# Shaping a nanobody against a HicA family toxin

Our starting design is a nanobody of 121 residues, modelled with its three CDR loops against a type II toxin-antitoxin system HicA family toxin from Piscirickettsia salmonis. All structures and binding effects here come from computer prediction, with no laboratory measurement behind them.

The target: MNNKHKKTLREIYTDPIKVNIVWSDVEKMLIAAGATIEERSGSAIAIFLGDEYLGIHRPHPERTTQRYVVKKVRELLKRNGIHA

The starting binder, numbered sequentially rather than by an antibody scheme: QVQLVETGGGSVQAGDSLTLSCAASERIPDNLWIGWYRQVPGKEREPVAALLQNLDVTNYADSVEGRFTISRDNAKNTMYLRMSSLKPEDTAVYYCAASNRYGFKGEPLYWGQGTQVTVSS

This is the structural model for those sequences.
């Protein structure tokens, strides 16, 4: 169990949506939950978790996660039964 | 290949408690869901309790929430389902499993032979 991953999970579920969540922490938390990350062209990536798919762009040059991406990750986690 | 063996099933009266055990032959990867599903003959299997190990996330079916508790002992590679306030509708074959999917949809990566739980009124 990783306390940083649990913290990131809680941050994803915090309202109002946080603007300072580091994307690499979200990515690592998703991998710890069983996700596979595939690189696409440019900054695009595909996230596979359970039977679900999410296509996004990694932030660049920013390190923080855009609000709409936080919403999409939250919905991905909900559909996979992962609640904070 | 991981083998899962369930024990602790049996016949009890409504209101009784039972604890099921699931011993794994080797460590189950922490990024998998582990847990229990049950099946009544002629019906589809249904999830009962699940734990996503790396995040300590637990989920319970509505019909068992508040009555059943999933737990694990990592030193023994064993997980448990403590069932209290048992009802006749809890009668089923109980399977432990490990899966990359919540709800154990499709074929689990590992599962056991099942143990019968019978609850008489």
């Amino acid at each position: 169990m990783n306390n940083k991953h649990k913290k990131t999970l809680r941050e994803i579920y915090t309202d109002p949506i946080k603007v300072n969540i580091v994307w690499s922490d979200v990515e690592k938390m998703l991998i710890a939950a069983g996700a596979t990350i595939e690189e696409r062209s440019g900054s695009a990536i595909a996230i596979f978790l359970g039977d679900e798919y999410l296509g996004i762009h990694r932030p660049h040059p920013e390190r923080t996660t855009q609000r709409y991406v936080v919403k999409k990750v939250r919905e991905l986690l909900k559909r996979n039964g992962i609640h904070a | 290949q991981v083998q899962l063996v369930e024990t602790g099933g049996g016949s009890v009266q409504a209101g009784d408690s039972l604890t099921l055990s699931c011993a794994a032959s080797e460590r189950i990867p922490d990024n998998l869901w582990i847990g229990w599903y049950r099946q009544v003959p002629g019906k589809e299997r249904e999830p009962v309790a699940a734990l996503l190990q790396n995040l300590d996330v637990t989920n319970y079916a509505d019909s068992v929430e508040g009555r059943f508790t999933i737990s694990r002992d990592n030193a023994k590679n064993t997980m448990y389902l403590r069932m209290s306030s048992l009802k006749p509708e809890d009668t089923a074959v109980y399977y432990c499993a490990a899966s990359n999917r919540y709800g154990f949809k499709g074929e689990p990566l590992y599962w056991g032979q099942g143990t019968q739980v019978t609850v008489s009124s």

CDR2 lies across the target's helices. Its Leu52 rests on Ala33 and Ile82, Leu55 on His5 and Met29, and Val57 on Ile82. The binder's Asn54 and Asn59 hydrogen-bond to the backbone at Ala32 and Gly81 respectively, while its Asp56 touches Met1 and forms a salt bridge with Lys6.

From CDR1, Asn31 meets the target's Gly34, and Trp33 covers Gly81 and Ile82. From CDR3, Arg101 pairs with Asp51, and Tyr102 lies on Asn80 and Gly81. We compare each variant with the best design so far, which we call the template.

## 1. p.Asp30Ser/p.Leu52Phe

The pair p.Asp30Ser/p.Leu52Phe is expected to weaken binding greatly. In the template, Asp30 only grazes the target's Ala32, while Leu52 sits against Ala33 and Ile82. The variant has no reliable placement, so we cannot read its contacts. An aromatic ring may be too bulky at position 52, though the two mutations are not separated.

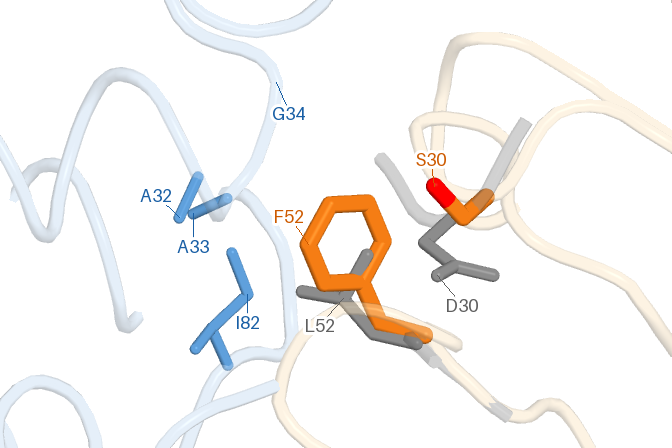
Here are p.Leu52Phe and p.Asp30Ser near the target's Ala32, Ala33 and Ile82, with old side chains gray, new ones orange and target residues blue. Here and below, any dashes link polar atoms that lie close in one sampled model; the discussion ignores those that don't recur across predictions.

## 2. p.Leu52Phe/p.Asn54Asp

With p.Leu52Phe/p.Asn54Asp, the prediction is a large step back from the template. Again the binder finds no convincing position. Asn54 hydrogen-bonds to the backbone of the target's Ala32, and aspartate, lacking the amide donor, may be unable to replace it. Phe52 is common to both variants so far, but either mutation could be responsible here.

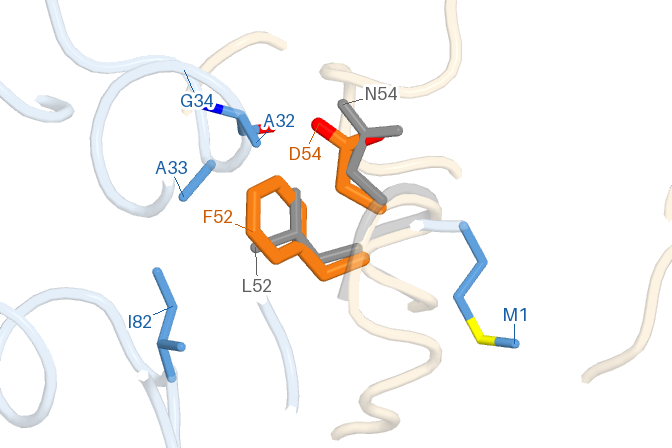
The mutations p.Leu52Phe/p.Asn54Asp are overlaid on the template's pose, beside the target's Ala32, Ala33 and Ile82.

## 3. p.Asn31Ile/p.Leu55Ser/p.Asp56Val

In the model, p.Asn31Ile/p.Leu55Ser/p.Asp56Val makes the binder far less sticky, and its placement becomes uncertain. Ser55 offers little of the nonpolar surface that leucine lays on the target's His5 and Met29, and Val56 has no charge to pair with Lys6. The residue facing the target's Gly34 changes too, so we cannot apportion the loss.

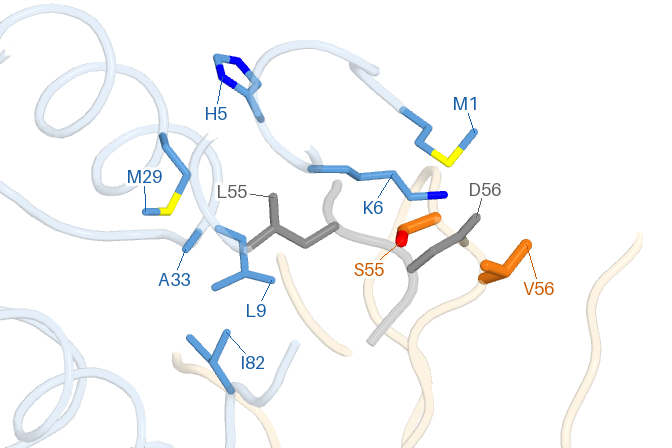
We see p.Leu55Ser and p.Asp56Val superimposed on the template's pose, near the target's His5, Lys6 and Met29.

## 4. p.Arg101Ser

Grafting p.Arg101Ser onto the template sharply loosens its predicted grip. This single mutation leaves no dependable pose. Arg101 both leans on the target's Asp51 and forms a salt bridge with it, whereas serine is short and neutral. We can infer that reach and positive charge here help anchor CDR3.

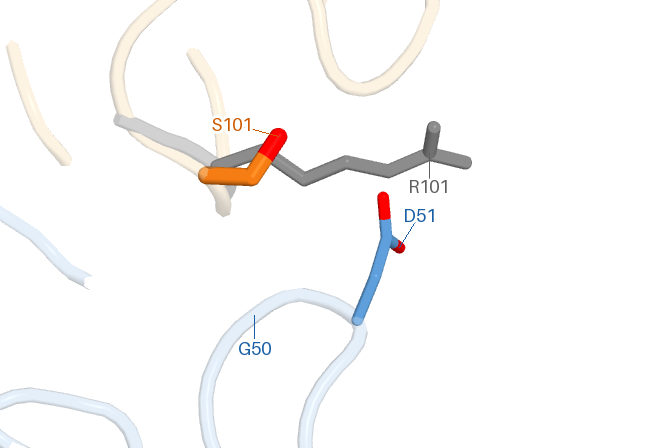
This view shows p.Arg101Ser with the target's Gly50 and Asp51.

## 5. p.Leu55Arg/p.Asn59Arg/p.Tyr102Arg

The computed verdict on p.Leu55Arg/p.Asn59Arg/p.Tyr102Arg is much worse binding. Arginines replace the leucine on the target's His5 and Met29, the asparagine bonded to Gly81, and the tyrosine over Asn80 and Gly81. No trustworthy arrangement emerges. Added positive charge near the target's Lys6 and Arg79 may be unwelcome, but no one arginine can be singled out.

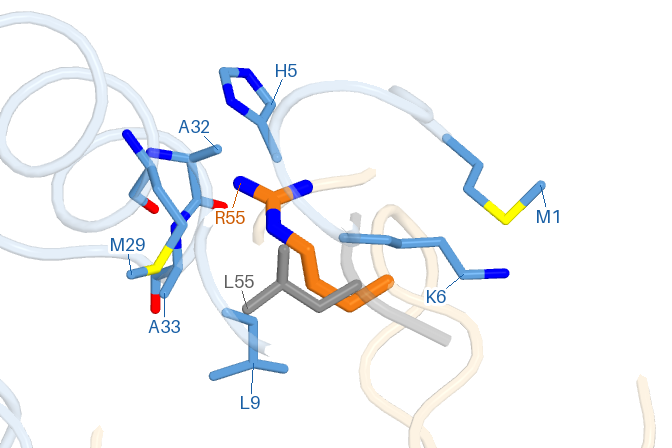
The mutation p.Leu55Arg is laid onto the template's pose, among the target's His5, Lys6, Leu9 and Met29.

## 6. p.Leu55Phe/p.Asn100Arg/p.Gly103Ile

The combination p.Leu55Phe/p.Asn100Arg/p.Gly103Ile is expected to improve binding. Phe55 keeps leucine's contacts with the target's His5 and Met29 and extends to Lys6, Leu9, Ala32 and Ala33. A broad nonpolar ring seems well suited to this patch between helices.

Asn100 only brushes the target's Gly50, and neither Arg100 nor Ile103 makes a lasting contact. Meanwhile, the binder's unchanged Lys105 gains a salt bridge with Glu52 and a hydrogen bond to the backbone of Arg79. Phe55 is a tempting explanation, but the gain belongs to the set, and all three mutations enter the template.

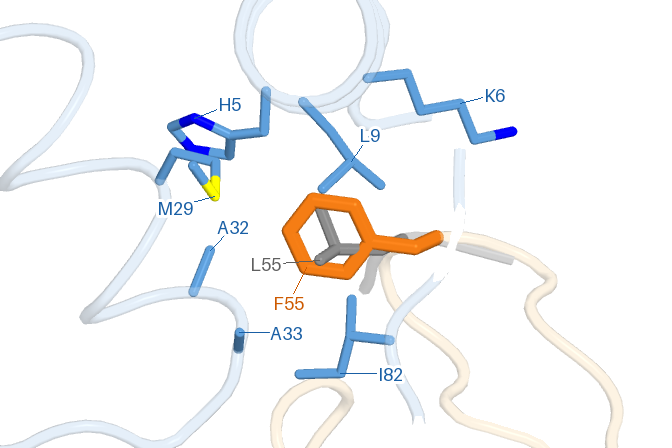
Here p.Leu55Phe is shown with the target's His5, Lys6, Leu9, Met29, Ala32 and Ala33.

## 7. p.Trp33Ala/p.Leu52Ile/p.Phe55Lys

Against our new template, p.Trp33Ala/p.Leu52Ile/p.Phe55Lys is a large predicted regression. The model cannot place it with confidence. Ala33 in the binder removes the ring covering the target's Gly81 and Ile82, Ile52 shifts the branching next to the target's Ala33 and Ile82, and Lys55 brings charge to the largely nonpolar helical patch. Any of these could contribute.

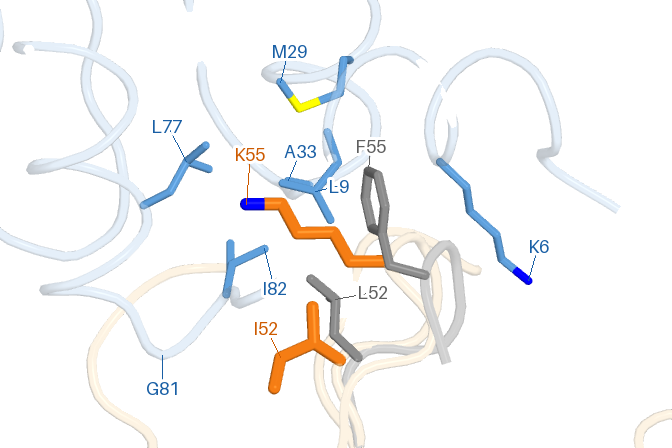
The mutations p.Phe55Lys and p.Leu52Ile are overlaid on the template's pose, near the target's Leu9, Met29, Ala33 and Ile82.

## 8. p.Val57Ile/p.Leu109Glu

The pair p.Val57Ile/p.Leu109Glu renders the binder stickier in the prediction. In the current template, Val57 just skims the target's Gly81, Ile82 and His83. Isoleucine, one carbon larger, settles against Ile82 and His83, plausibly closing a small gap.

Position 109 has no stable contact before or after. Elsewhere, the binder's Arg100 now hydrogen-bonds to the backbone of Gly50 and forms a salt bridge with Asp51. Neither mutation is isolated, and we carry both forward.

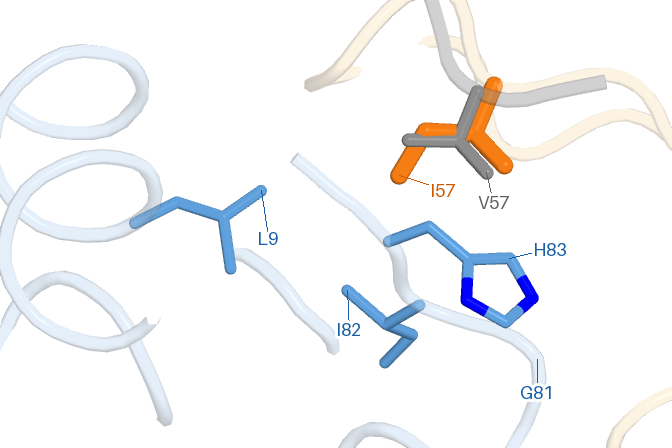
This close-up shows p.Val57Ile beside the target's Gly81, Ile82 and His83.

## 9. p.Arg100Tyr/p.Tyr102Phe

Adding p.Arg100Tyr/p.Tyr102Phe to the template loosens its modelled grip. Tyr100 gives up arginine's bonds to the target's Gly50 and Asp51 and merely grazes Gly50, which the binder's Arg101 now rests against. Phe102 keeps tyrosine's contacts with Asn80 and Gly81. The visible loss is at position 100, but the missing hydroxyl at 102 could also matter.

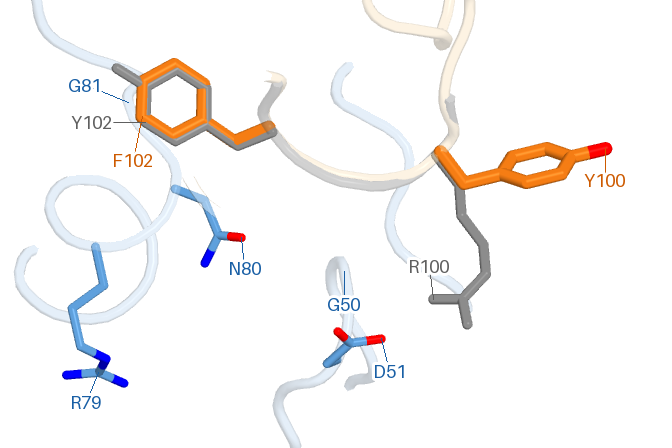
We see p.Arg100Tyr/p.Tyr102Phe with the target's Gly50, Asp51, Asn80 and Gly81.

## 10. p.Leu32Tyr

For p.Leu32Tyr, the computed verdict is that binding holds about steady. Neither side chain consistently touches the target. Yet the binder's Arg100 loses its bonds to Gly50 and Asp51, and Arg101 loses its close packing against Asp51. So Arg100's bonds appear dispensable, which cautions us against blaming them alone for the previous result. We keep Leu32.

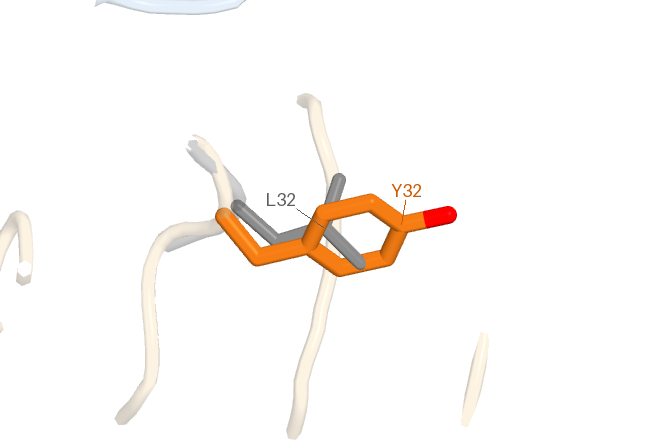
The mutation p.Leu32Tyr is shown with no target residue near enough to draw.

## 11. p.Lys105Thr

The mutation p.Lys105Thr is expected to leave binding roughly as it is. Lys105 forms a salt bridge with the target's Glu52 but also sits near the positive Arg79. Threonine loses both interactions and only brushes Arg79. Perhaps the lost attraction and the relieved repulsion cancel. The template retains lysine.

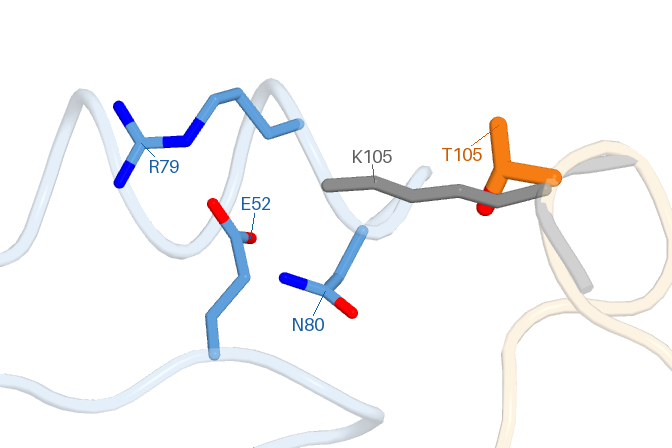
Here p.Lys105Thr appears beside the target's Glu52, Arg79 and Asn80.

## 12. p.Phe55Tyr

With p.Phe55Tyr, predicted binding falls far below the template's. One added hydroxyl is enough to leave the pose unresolved. Phe55 nestles among the target's His5, Lys6, Leu9, Met29, Ala32 and Ala33, where a polar tip may lack room or a hydrogen-bond partner. That reading fits the tolerance of leucine and the poor showing of the variants carrying serine, arginine or lysine here.

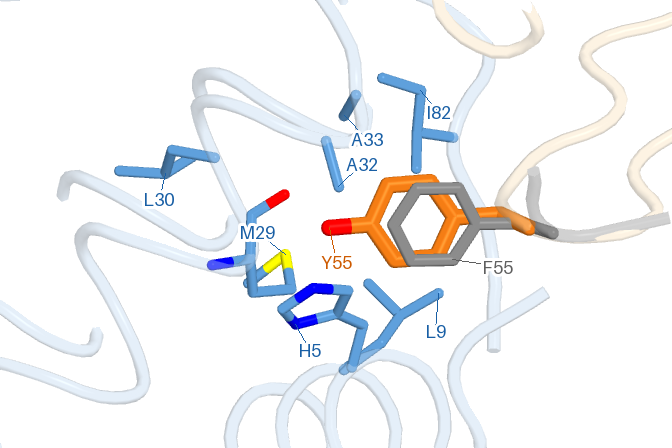
The mutation p.Phe55Tyr is superimposed on the template's pose, among the target's His5, Leu9, Met29 and Ala33.

## 13. p.Asn54Ser/p.Phe55Ser/p.Ile57Leu

The model finds that p.Asn54Ser/p.Phe55Ser/p.Ile57Leu makes the binder much less sticky, with no settled placement. Ser54 may be too short to bond to the target's Ala32 backbone, Ser55 removes the ring from the helical patch, and Leu57 reshapes the side chain facing Ile82 and His83. Position 55's sensitivity makes it a suspect, so we learn little about the other two.

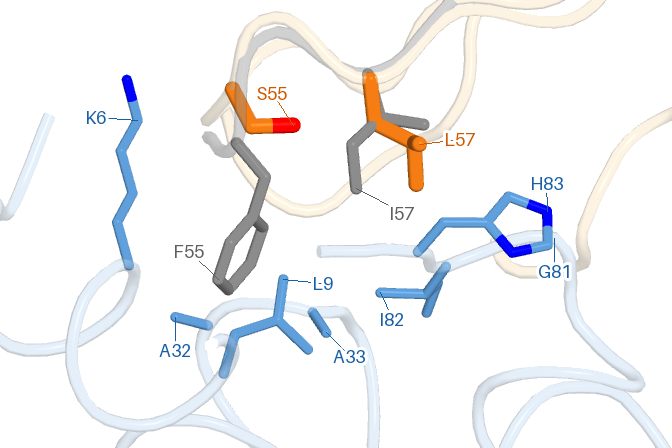
We see p.Phe55Ser and p.Ile57Leu laid onto the template's pose, near the target's Leu9, Ala33, Ile82 and His83.

## 14. p.Asp30Gly

Grafting p.Asp30Gly onto the template improves its predicted grip. Asp30 has no persistent contact in this template, and Gly30 only grazes the target's Ala32, so the contacts do not explain the gain. Glycine might let CDR1 adopt a more favorable shape, or removing the charge might help. Gly30 joins the template.

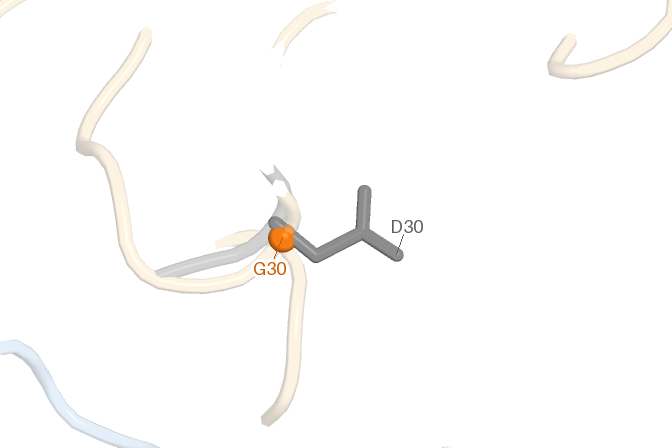
This view shows p.Asp30Gly, with no target residue close enough to include.

## 15. p.Asn31Gly

The modelled verdict on p.Asn31Gly is worse binding. Asn31 rests against the target's Gly34, whereas glycine makes only glancing contact with Ala32, Ala33 and Gly34. Asparagine probably supplies a fit that bare backbone cannot, and a second consecutive glycine may leave the loop too flexible.

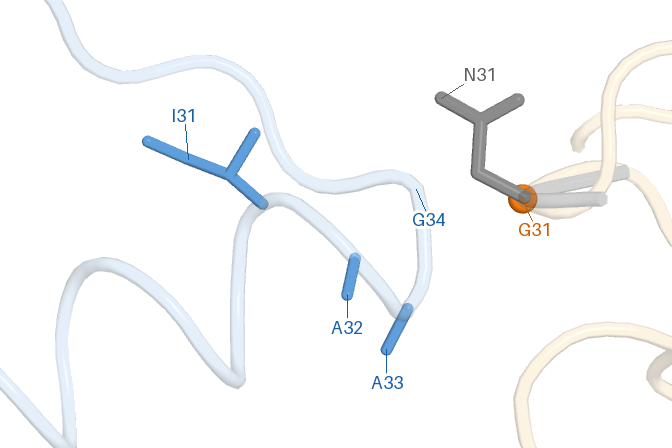
Here p.Asn31Gly is drawn beside the target's Ala32, Ala33 and Gly34.

## 16. p.Asn31Phe/p.Thr58Asn

The pair p.Asn31Phe/p.Thr58Asn is expected to weaken binding greatly. Phe31 loses asparagine's contact with the target's Gly34 and finds no regular partner. Asn58 gains a backbone hydrogen bond to His83, which threonine only brushes.

The binder's Leu32 now meets the target's Ala33, while Leu52 loses that contact, Phe55 loses Lys6, and Lys105 is no longer close to Arg79. This suggests a shifted interface whose new contacts do not repay the losses, although we cannot assign the shift to either mutation.

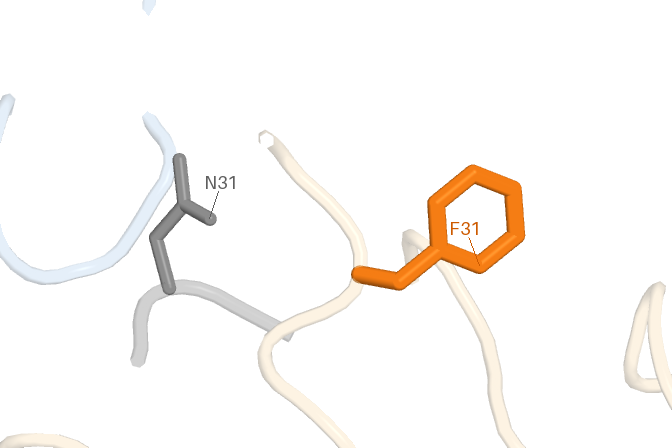
The mutation p.Asn31Phe is shown with the template laid onto the variant's pose and no target residue near enough to draw.

## What this target wants from a binder

Our best design is variant 14, which carries p.Asp30Gly/p.Leu55Phe/p.Val57Ile/p.Asn100Arg/p.Gly103Ile/p.Leu109Glu. It is predicted to bind far better than the start, with a confidently modelled interface.

Its sequence: QVQLVETGGGSVQAGDSLTLSCAASERIPGNLWIGWYRQVPGKEREPVAALLQNFDITNYADSVEGRFTISRDNAKNTMYLRMSSLKPEDTAVYYCAASRRYIFKGEPEYWGQGTQVTVSS

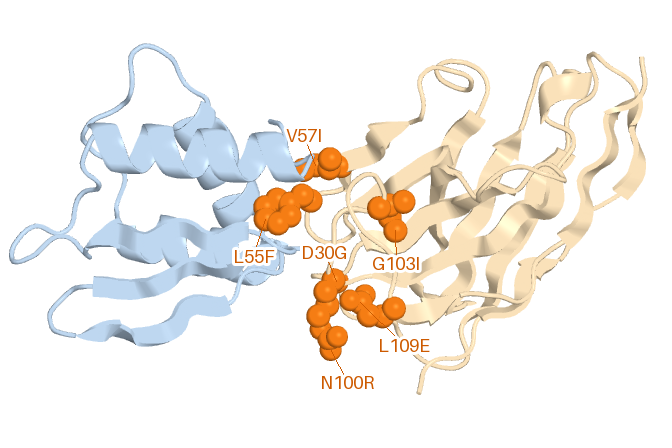
The whole final complex has the target in pale blue, the binder in pale orange and the side chains that differ from the start as orange spheres.

The predictions favor a nonpolar center in CDR2: Phe55 between the target's helices, Leu52 on Ala33 and Ile82, and Ile57 on Ile82 and His83. The binder's aromatic Trp33 and Tyr102 sit beside it, over Gly81.

Around that center, they favor keeping Asn31 against the target's Gly34, Asn54 bonded to Ala32, and Asn59 bonded to Gly81 and His83. The binder's Asp56 supplies a negative partner for Lys6, and Arg101 a long positive one for Asp51. Glycine is preferred to aspartate at position 30. Single mutations support the choices at 30, 31, 55 and 101; the rest depend on contacts and combined changes.

Binder positions 32 and 105 look more forgiving, and Arg100's bonds are absent from the final model. The predictions argue against polar or charged groups at 55, even one hydroxyl, and against cutting back Arg101 or Asn31. Less certainly, they also disfavor bulky rings at 31 and 52.